# Mutating an antibody Fv against a Flavobacterium MmcQ/YjbR protein

The starting design was an antibody Fv set against a predicted DNA-binding protein of the MmcQ/YjbR family from Flavobacterium. All structures and binding changes here are a model's predictions, not experimental observations.

Target: MDIEKIDKICKDLPHVEVEIKWKSDLVYMVARKMFCVIDLEAIPTSVAFKVSNEDFDEISTQINFKPAPYFAQHKWVTVINISEISTIELKKHIVKSYELVKAKLSKKVLRDFDQ

Starting design: VH: QVQLQQSGAELVKPGASVKLSCKASGYDFTDYRMYWVKQRPGQGLEWIGEIDPSSGTPNFNEKFKSKATLTVDKSSSTAYMQLSSLTSEDSAVYYCTRRGFAAYWGQGTLVTVSA VL: DIQMTQSPASLSVSVGETVTITCRASENIHILLAWYQQKQGKSPQLLVYAKDSLADGVPSRFSGSGSGTQYSLKINSLQSEDFGSYYCQHYYKAPFTFGGGTKLEIK

Backbone model:
């Protein structure tokens, strides 16, 4: 995986916005809520995303994964080295994170998306 | 609304120093790096360097490392750039800009170095 | 340092034409590229970021594309307010260098 492939996965999802935050993070959002974060200054390049409460303990302890710094209490995990994860696996995590974040949006916001 | 307000034009003599300011408003000053850009009359843009407002840690283009000093004052949400040992090559407009996608630019400060 | 080579240096075109400006990076910048417009006497203004995302308020006649080391800004159906200078900038790793600029003039 690389930054360009992650960008394509995120931008292919509906209503995605992208922004640089926290000095050096590339942040993908839906309705201003983050679902995927790339650390542009990490060596190697890392990516973080939200997981379900049920999956957090299992995913965050796998090889090449850790609880996301500063966001572990919100059930975010980090892939330590994006070159060590397949496109299929990372896409699955990113899409799941997007759906988890989207599911918490208000009914009004969700209706605006269905226009 | 994000605004970057820069100090007024400077007329200075060769060999002197000048300190330029950039006051930020409308966002949390410590969340984004501030960087500075030089534009000589009729010429393109040059990236001078950046500063992390939370730590005060600068990062410079090597070309400008001995010319520019970057500092911040968190209490006033103000970034500063001091230019030292001024020569005619330093006559330019200097911009501050916030790193990020809604890239906000100050209005620029004209520095004229004249005998 | 990553060098940005921007072309052409200048263009003279008529309102209604389509123009393409290109930037080549000396190494892979992983889509971390922005385009700016600068009117004479004004600050640069962001047009495009992350290769192809339009900044707020930028008309859809502007579009960005590219990957790896090759990037382009396209302006469809040029309007009178589009004349000025255009710059690319990468933001992959410091120093965050700019292209040399493209001056877009009315024919």
């Amino acid at each position: 995986m690389d930054i360009e492939k992650i960008d394509k996965i995120c931008k292919d999802l509906p209503h995605v916005e992208v922004e640089i935050k926290w000095k050096s993070d590339l942040v993908y959002m839906v309705a201003r809520k983050m679902f995927c974060v790339i650390d542009l200054e990490a060596i190697p390049t890392s990516v973080a995303f939200k997981v379900s409460n049920e999956d957090f303990d299992e995913i965050s302890t796998q090889i090449n994964f850790k609880p996301a710094p500063y966001f572990a209490q919100h059930k975010w995990v980090t892939v330590i080295n994006i070159s060590e994860i397949s496109t299929i696996e990372l896409k699955k995590h990113i899409v799941k994170s997007y759906e988890l974040v989207k599911a918490k949006l208000s009914k009004k916001v969700l209706r605006d998306f269905d226009q | 609304q994000v605004q970057l307000q820069q100090s007024g034009a400077e007329l200075v003599k060769p060999g002197a120093s000048v300190k330029l300011s950039c006051k930020a408003s409308g966002y949390d000053f410590t969340d984004y790096r501030m960087y500075w850009v030089k534009q000589r009359p009729g010429q393109g843009l040059e990236w001078i360097g950046e500063i992390d407002p939370s730590s005060g840690t600068p990062n410079f283009n090597e070309k400008f490392k001995s010319k520019a000093t970057l500092t911040v004052d968190k209490s006033s949400s103000t970034a500063y750039m001091q230019l030292s040992s001024l020569t005619s090559e330093d006559s330019a407009v200097y911009y501050c800009t916030r790193r990020g996608f809604a890239a906000y630019w100050g209005q620029g400060t004209l520095v004229t170095v004249s005998a | 340092d990553i060098q940005m080579t921007q072309s052409p240096a200048s263009l003279s075109v008529s309102v209604g034409e389509t123009v393409t400006i290109t930037c080549r990076a000396s190494e892979n910048i992983h889509i971390l590229l922005a385009w700016y417009q600068q009117k004479q006497g004004k600050s640069p203004q962001l047009l495009v970021y992350a290769k192809d995302s339009l900044a707020d308020g930028v008309p859809s006649r502007f579009s960005g594309s590219g990957s790896g080391t090759q990037y382009s800004l396209k302006i469809n159906s040029l309007q009178s307010e589009d004349f000025g200078s255009y710059y690319c900038q990468h933001y992959y790793k410091a120093p965050f260098t700019f292209g040399g600029g493209t001056k877009l003039e009315i024919k």

Numbering runs sequentially along each chain, not by an antibody scheme. Heavy-chain Phe101 lay on the target's strand residues Val18, Glu19, Ile20 and Leu26. Heavy-chain Arg33 and Asp52 formed salt bridges with the target's loop residues Glu41 and Lys23, respectively. Light-chain CDR-L1 covered Ile3, Glu4 and Asp7 on a target helix, plus Leu40, while CDR-L2 met Lys11.

Each variant was compared with its parent, the best design up to that point.

## Heavy-chain R33H and F101G, light-chain H30V

This variant was predicted to impair binding and was not kept. It could not be placed reliably on the target. Glycine removed the ring covering the target's strands, and histidine shortened the side chain that had reached Glu41, but their effects could not be separated from that of H30V.

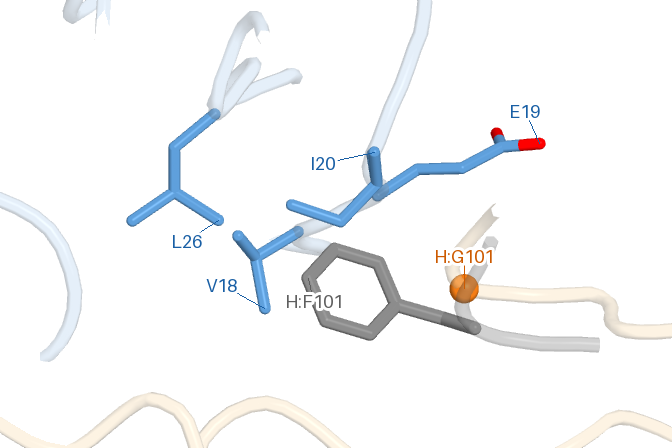
Heavy-chain F101G beside target Val18, Glu19, Ile20 and Leu26, with the old side chain gray, the new orange and target residues blue. In every panel, a dashed line is a polar contact in that particular model; only those that persist from model to model count as bonds in the text.

## Light-chain H30P

H30P gave a predicted gain and became the parent. Histidine had touched target Ile3; proline contacted both Ile3 and Glu4, and the backbone of light-chain Gly68 gained a hydrogen bond to Glu4. The compact, rigid ring may have settled CDR-L1 against the helix.

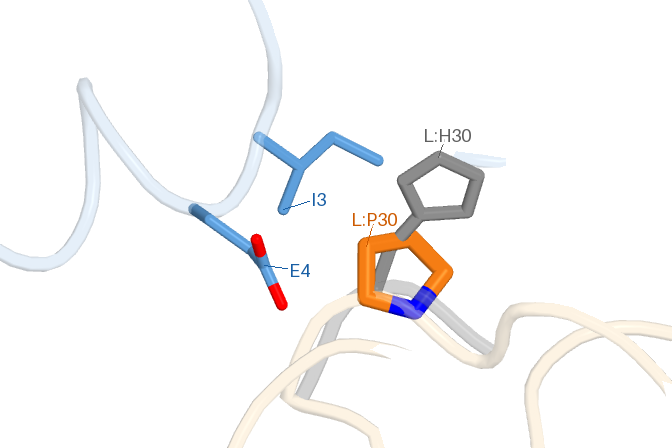
Light-chain H30P with target Ile3 and Glu4.

## Heavy-chain Y32N and R98P, light-chain S53I

The calculation was essentially neutral, so the parent stayed. Ile53 rested on target Val18, but light-chain Tyr49 left that residue and heavy-chain Phe101 lost Glu19 and Ile20, suggesting an even trade. Asn32 only grazed Lys23, and position 98 had no lasting contact either way.

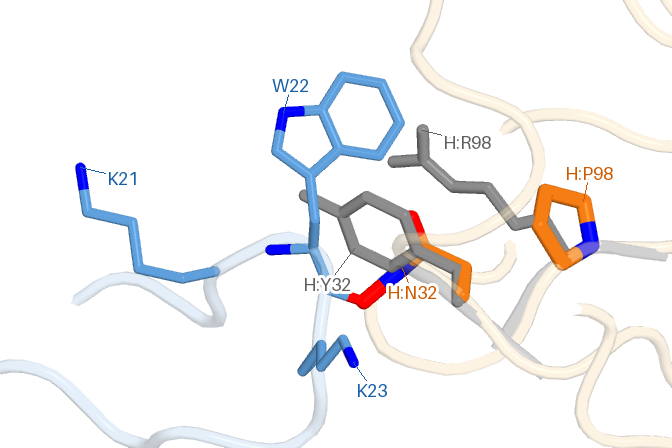
Heavy-chain Y32N and R98P near target Lys21, Trp22 and Lys23, with the old binder laid onto the new pose.

## Light-chain I31L

I31L brought a large predicted loss and was discarded. Isoleucine had lain against target Glu4 and Asp7, whereas leucine yielded no dependable binding geometry. Because the two are isomers, shape was the likely cause: leucine branches farther from the backbone and may have fitted the helix poorly.

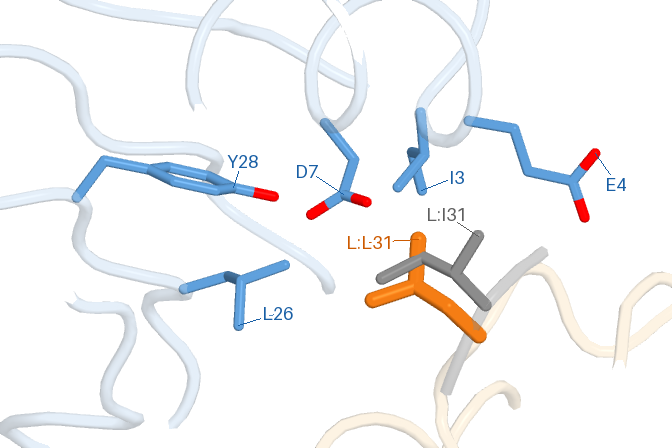
Light-chain I31L among target Ile3, Glu4, Asp7, Leu26 and Tyr28.

## Light-chain I29V, I31V and Y92R

The calculation favored these mutations, and all three were carried forward. Val31, which retains isoleucine's branching near the backbone, kept target Glu4 and Asp7 and added Ile3. Arg92 hydrogen-bonded to the backbone of Leu40, where tyrosine had made no persistent contact. Position 29 remained off the interface. Either new contact could have contributed.

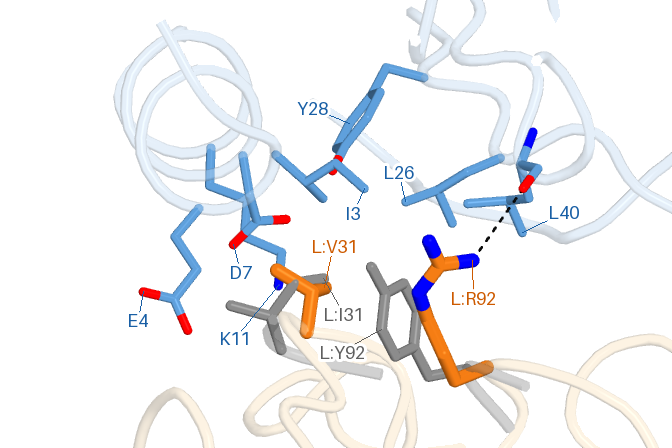
Light-chain I31V and Y92R with target Ile3, Glu4, Asp7 and Leu40.

## Heavy-chain R33Q, light-chain P30G and K51R

This set was strongly disfavored and dropped. The model found no convincing arrangement of the complex. Glutamine lacked the charge that had paired with target Glu41, and glycine gave up proline's rigidity and helix packing. Lys51 had only brushed Asp7 and Lys11.

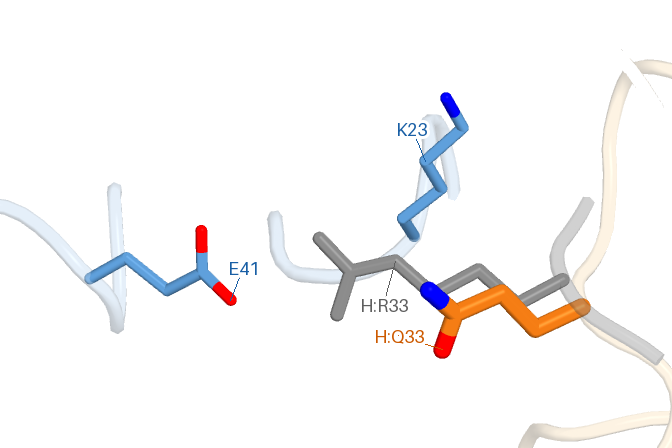
Heavy-chain R33Q near target Lys23 and Glu41.

## Heavy-chain F101I, light-chain D52E

The pair produced a predicted loss, leaving the parent unchanged. Ile101 kept target Ile20 but exchanged Leu26 for Glu19, and heavy-chain Tyr32 lost its hydrogen bond to Glu19. Glu52 preserved the Lys11 salt bridge and remained near the like-charged Asp7. Reduced hydrophobic coverage was a plausible cause.

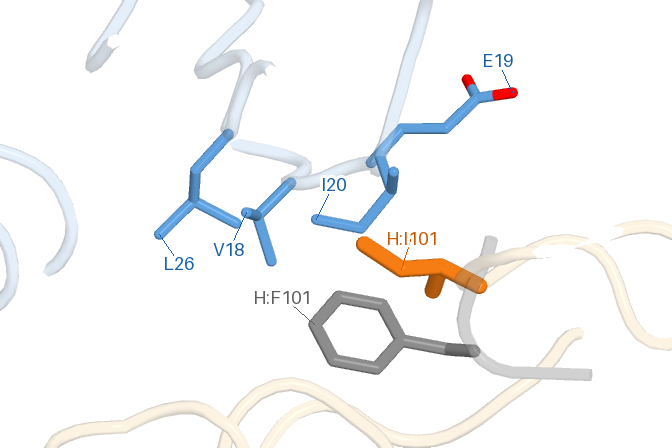
Heavy-chain F101I over target Val18, Glu19, Ile20 and Leu26.

## Heavy-chain G100W

G100W was predicted to impair binding severely and was rejected. Glycine had just skimmed target Ile20; with tryptophan, the binder's placement became uncertain. The bulky indole may have crowded the interface, or CDR-H3 may have needed glycine's backbone freedom.

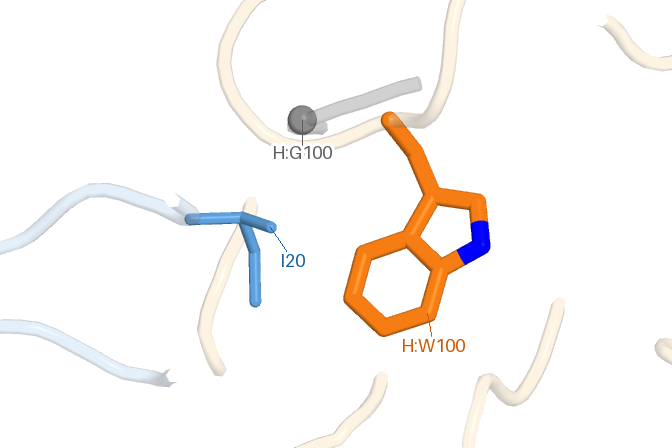
Heavy-chain G100W next to target Ile20.

## Heavy-chain T30V, R33K and G100R

These mutations were disfavored and not retained. Lys33 preserved arginine's contacts, Val30 grazed target Lys23, and Arg100 reached Ser24, Leu40 and Glu41. Heavy-chain Arg99 gained a salt bridge to Glu19 but lost its hydrogen bond to Lys23, while Phe101 lost Leu26 and light-chain Pro30 lost Ile3. The new salt bridges apparently did not repay the disturbed packing.

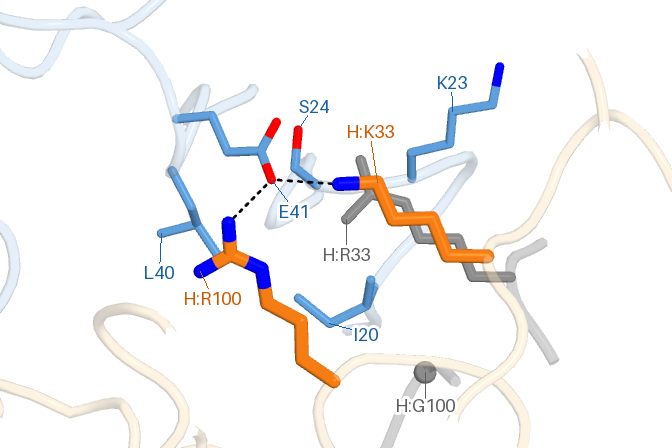
Heavy-chain R33K and G100R with target Ile20, Lys23, Ser24, Leu40 and Glu41.

## Heavy-chain G100P, light-chain L32Q

A large predicted loss ruled out this pair. No trustworthy pose emerged. Proline would have constrained CDR-H3, while glutamine put a polar amide where leucine had covered the target's hydrophobic Leu26 and Leu40. Either could have been responsible.

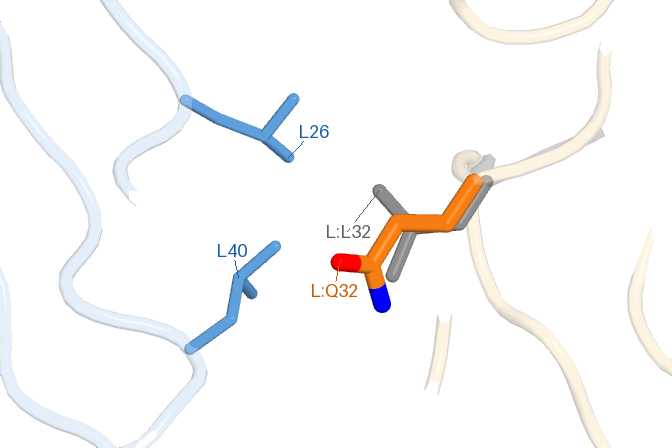
Light-chain L32Q facing target Leu26 and Leu40.

## Heavy-chain Y32L, light-chain P30K and V31R

The calculation strongly disfavored this variant, and the parent stood. Its position on the target was unresolved. Leucine could not reproduce tyrosine's hydrogen bond to Glu19. Lysine and arginine complemented the helix's acidic Glu4 and Asp7 in charge, but may have been too long to replace compact side chains.

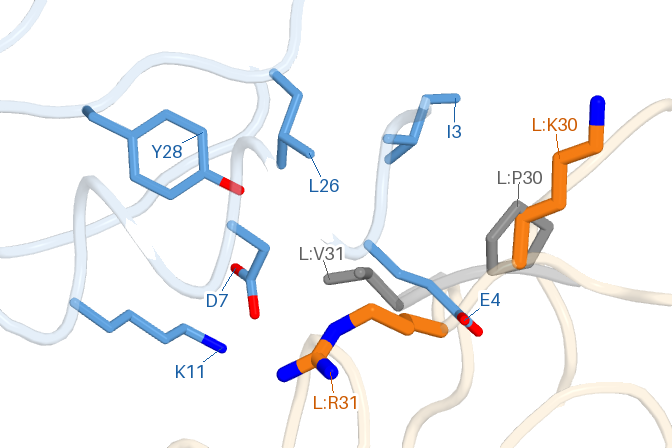
Light-chain P30K and V31R near target Ile3, Glu4 and Asp7, with the variant laid onto the earlier design's pose.

## Heavy-chain D52E and G100Q, light-chain A50P

Binding was predicted to suffer greatly, and none was kept. The complex was too uncertain for contacts to be read. Proline removed the backbone NH at a position that had hydrogen-bonded to target Lys11, glutamate lengthened Lys23's salt-bridge partner, and glutamine added bulk beside Ile20.

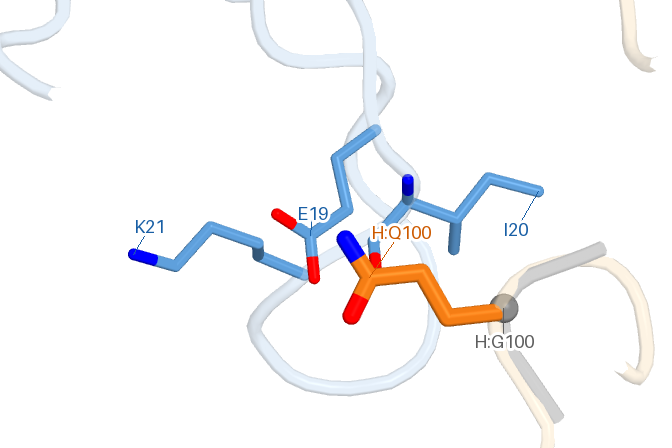
Heavy-chain G100Q near target Glu19, Ile20 and Lys21, with the variant laid onto the earlier design's pose.

## Heavy-chain R33H, light-chain P30F and Y49I

This combination gave a predicted loss and was set aside. His33 kept target Lys23 but lost the Glu41 salt bridge, which heavy-chain Arg99 took up. Phe30 traded Glu4 for Asp2, and Ile49 traded Val18 for Glu19. Heavy-chain Tyr32 lost its Glu19 hydrogen bond and Phe101 lost Leu26, suggesting a less snug fit overall.

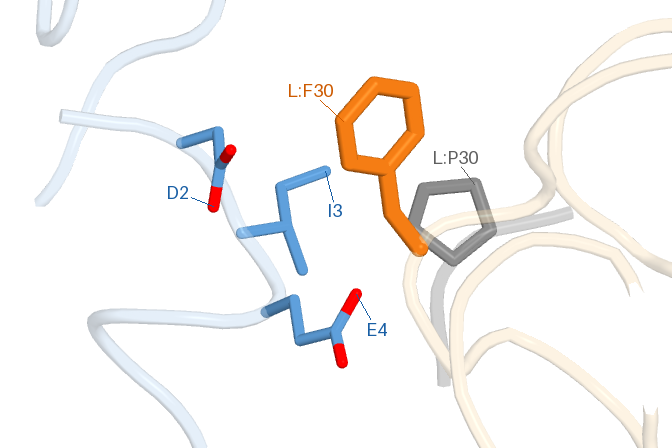
Light-chain P30F with target Asp2, Ile3 and Glu4.

## Heavy-chain R99S, light-chain Y91L

These mutations were predicted to improve binding and formed the next parent. Ser99 gave up arginine's contacts with target Lys23 and Ser24, while Leu91 maintained packing on Ile20. Heavy-chain Tyr32 gained Lys21, but heavy-chain Arg33 and Asp52 both lost their salt bridges. The contacts did not explain the gain.

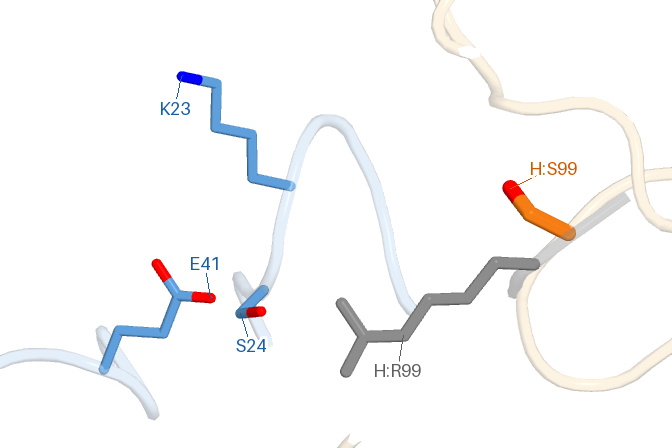
Heavy-chain R99S near target Lys23, Ser24 and Glu41.

## Light-chain L32V, A94I and F96R

The result was a predicted gain, and all three were adopted. Val32 retained target Ile20, Leu26 and Leu40, and Ile94 brushed Lys23. Unlike phenylalanine, Arg96 hydrogen-bonded to Ser24 and the Lys23 backbone. Light-chain Val31 traded Ile3 for Leu26, Ala50 gained Val18, and Lys51 paired with Glu4. The smaller valine may have allowed closer seating while arginine secured the loop, though neither was tested alone.

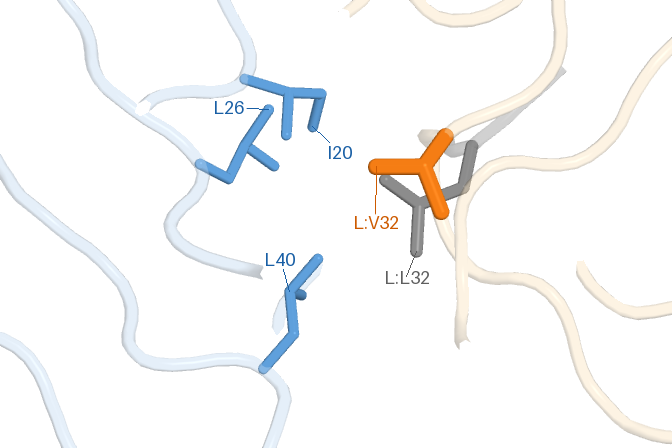
Light-chain L32V against target Ile20, Leu26 and Leu40.

## Heavy-chain N59S and F101L, light-chain D52E

This variant was strongly disfavored and was not adopted. Leu101 gained a backbone hydrogen bond to target Glu19 but lost Ile20 and Leu26, and light-chain Val31 lost Glu4. Ser59 gave up a marginal Lys23 contact, while Glu52 kept aspartate's charge pairings. Lost aromatic packing was again a plausible cause, although D52E accompanied both aliphatic replacements of Phe101.

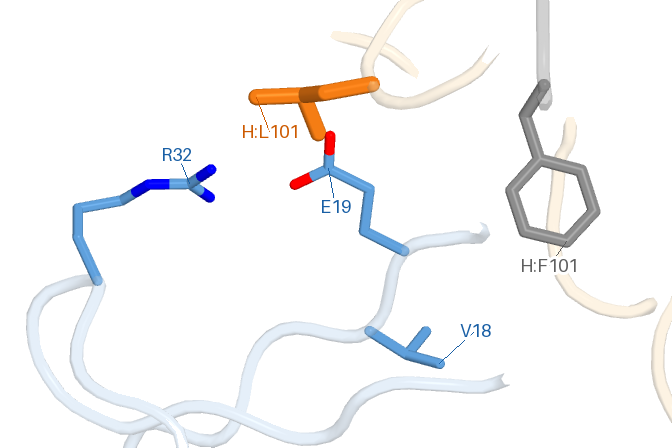
Heavy-chain F101L near target Val18, Glu19 and Arg32, with the old binder laid onto the new pose.

## The final design

The best design combined heavy-chain R99S with light-chain I29V, H30P, I31V, L32V, Y91L, Y92R, A94I and F96R. It showed a large predicted gain over the start, with a confidently modelled interface.

Final design: VH: QVQLQQSGAELVKPGASVKLSCKASGYDFTDYRMYWVKQRPGQGLEWIGEIDPSSGTPNFNEKFKSKATLTVDKSSSTAYMQLSSLTSEDSAVYYCTRSGFAAYWGQGTLVTVSA VL: DIQMTQSPASLSVSVGETVTITCRASENVPVVLAWYQQKQGKSPQLLVYAKDSLADGVPSRFSGSGSGTQYSLKINSLQSEDFGSYYCQHLRKIPRTFGGGTKLEIK

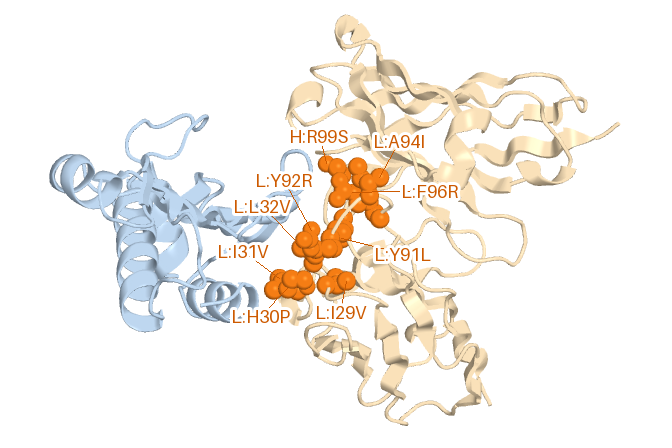
The final complex, with the target pale blue, the binder pale orange and side chains differing from the start as orange spheres.

## What this target wants from a binder

The predictions favored hydrophobic cover for target Val18, Ile20, Leu26 and Leu40, supplied by heavy-chain Phe101 and light-chain Val32, Tyr49, Ala50 and Leu91. On the helix, they favored compact light-chain Pro30 and a β-branched residue at 31, with Lys51 pairing with target Glu4 and Asp7, and Asp52 with Lys11.

Around this core, the favored design used hydrogen-bond donors: light-chain Arg92 to the Leu40 backbone, Arg96 to Ser24 and the Lys23 backbone, and heavy-chain Tyr32 to Glu19. Heavy-chain Arg33 packed on Lys23, but the original heavy-chain salt bridges appeared dispensable.

The clearest changes to avoid were leucine at light-chain 31 and tryptophan at heavy-chain 100, each disfavored alone. Every variant replacing heavy-chain Gly100, Phe101 or Arg33 was also disfavored, though mostly alongside other mutations. Overall, the predictions favored preserving close packing over adding bulk or salt bridges at its expense.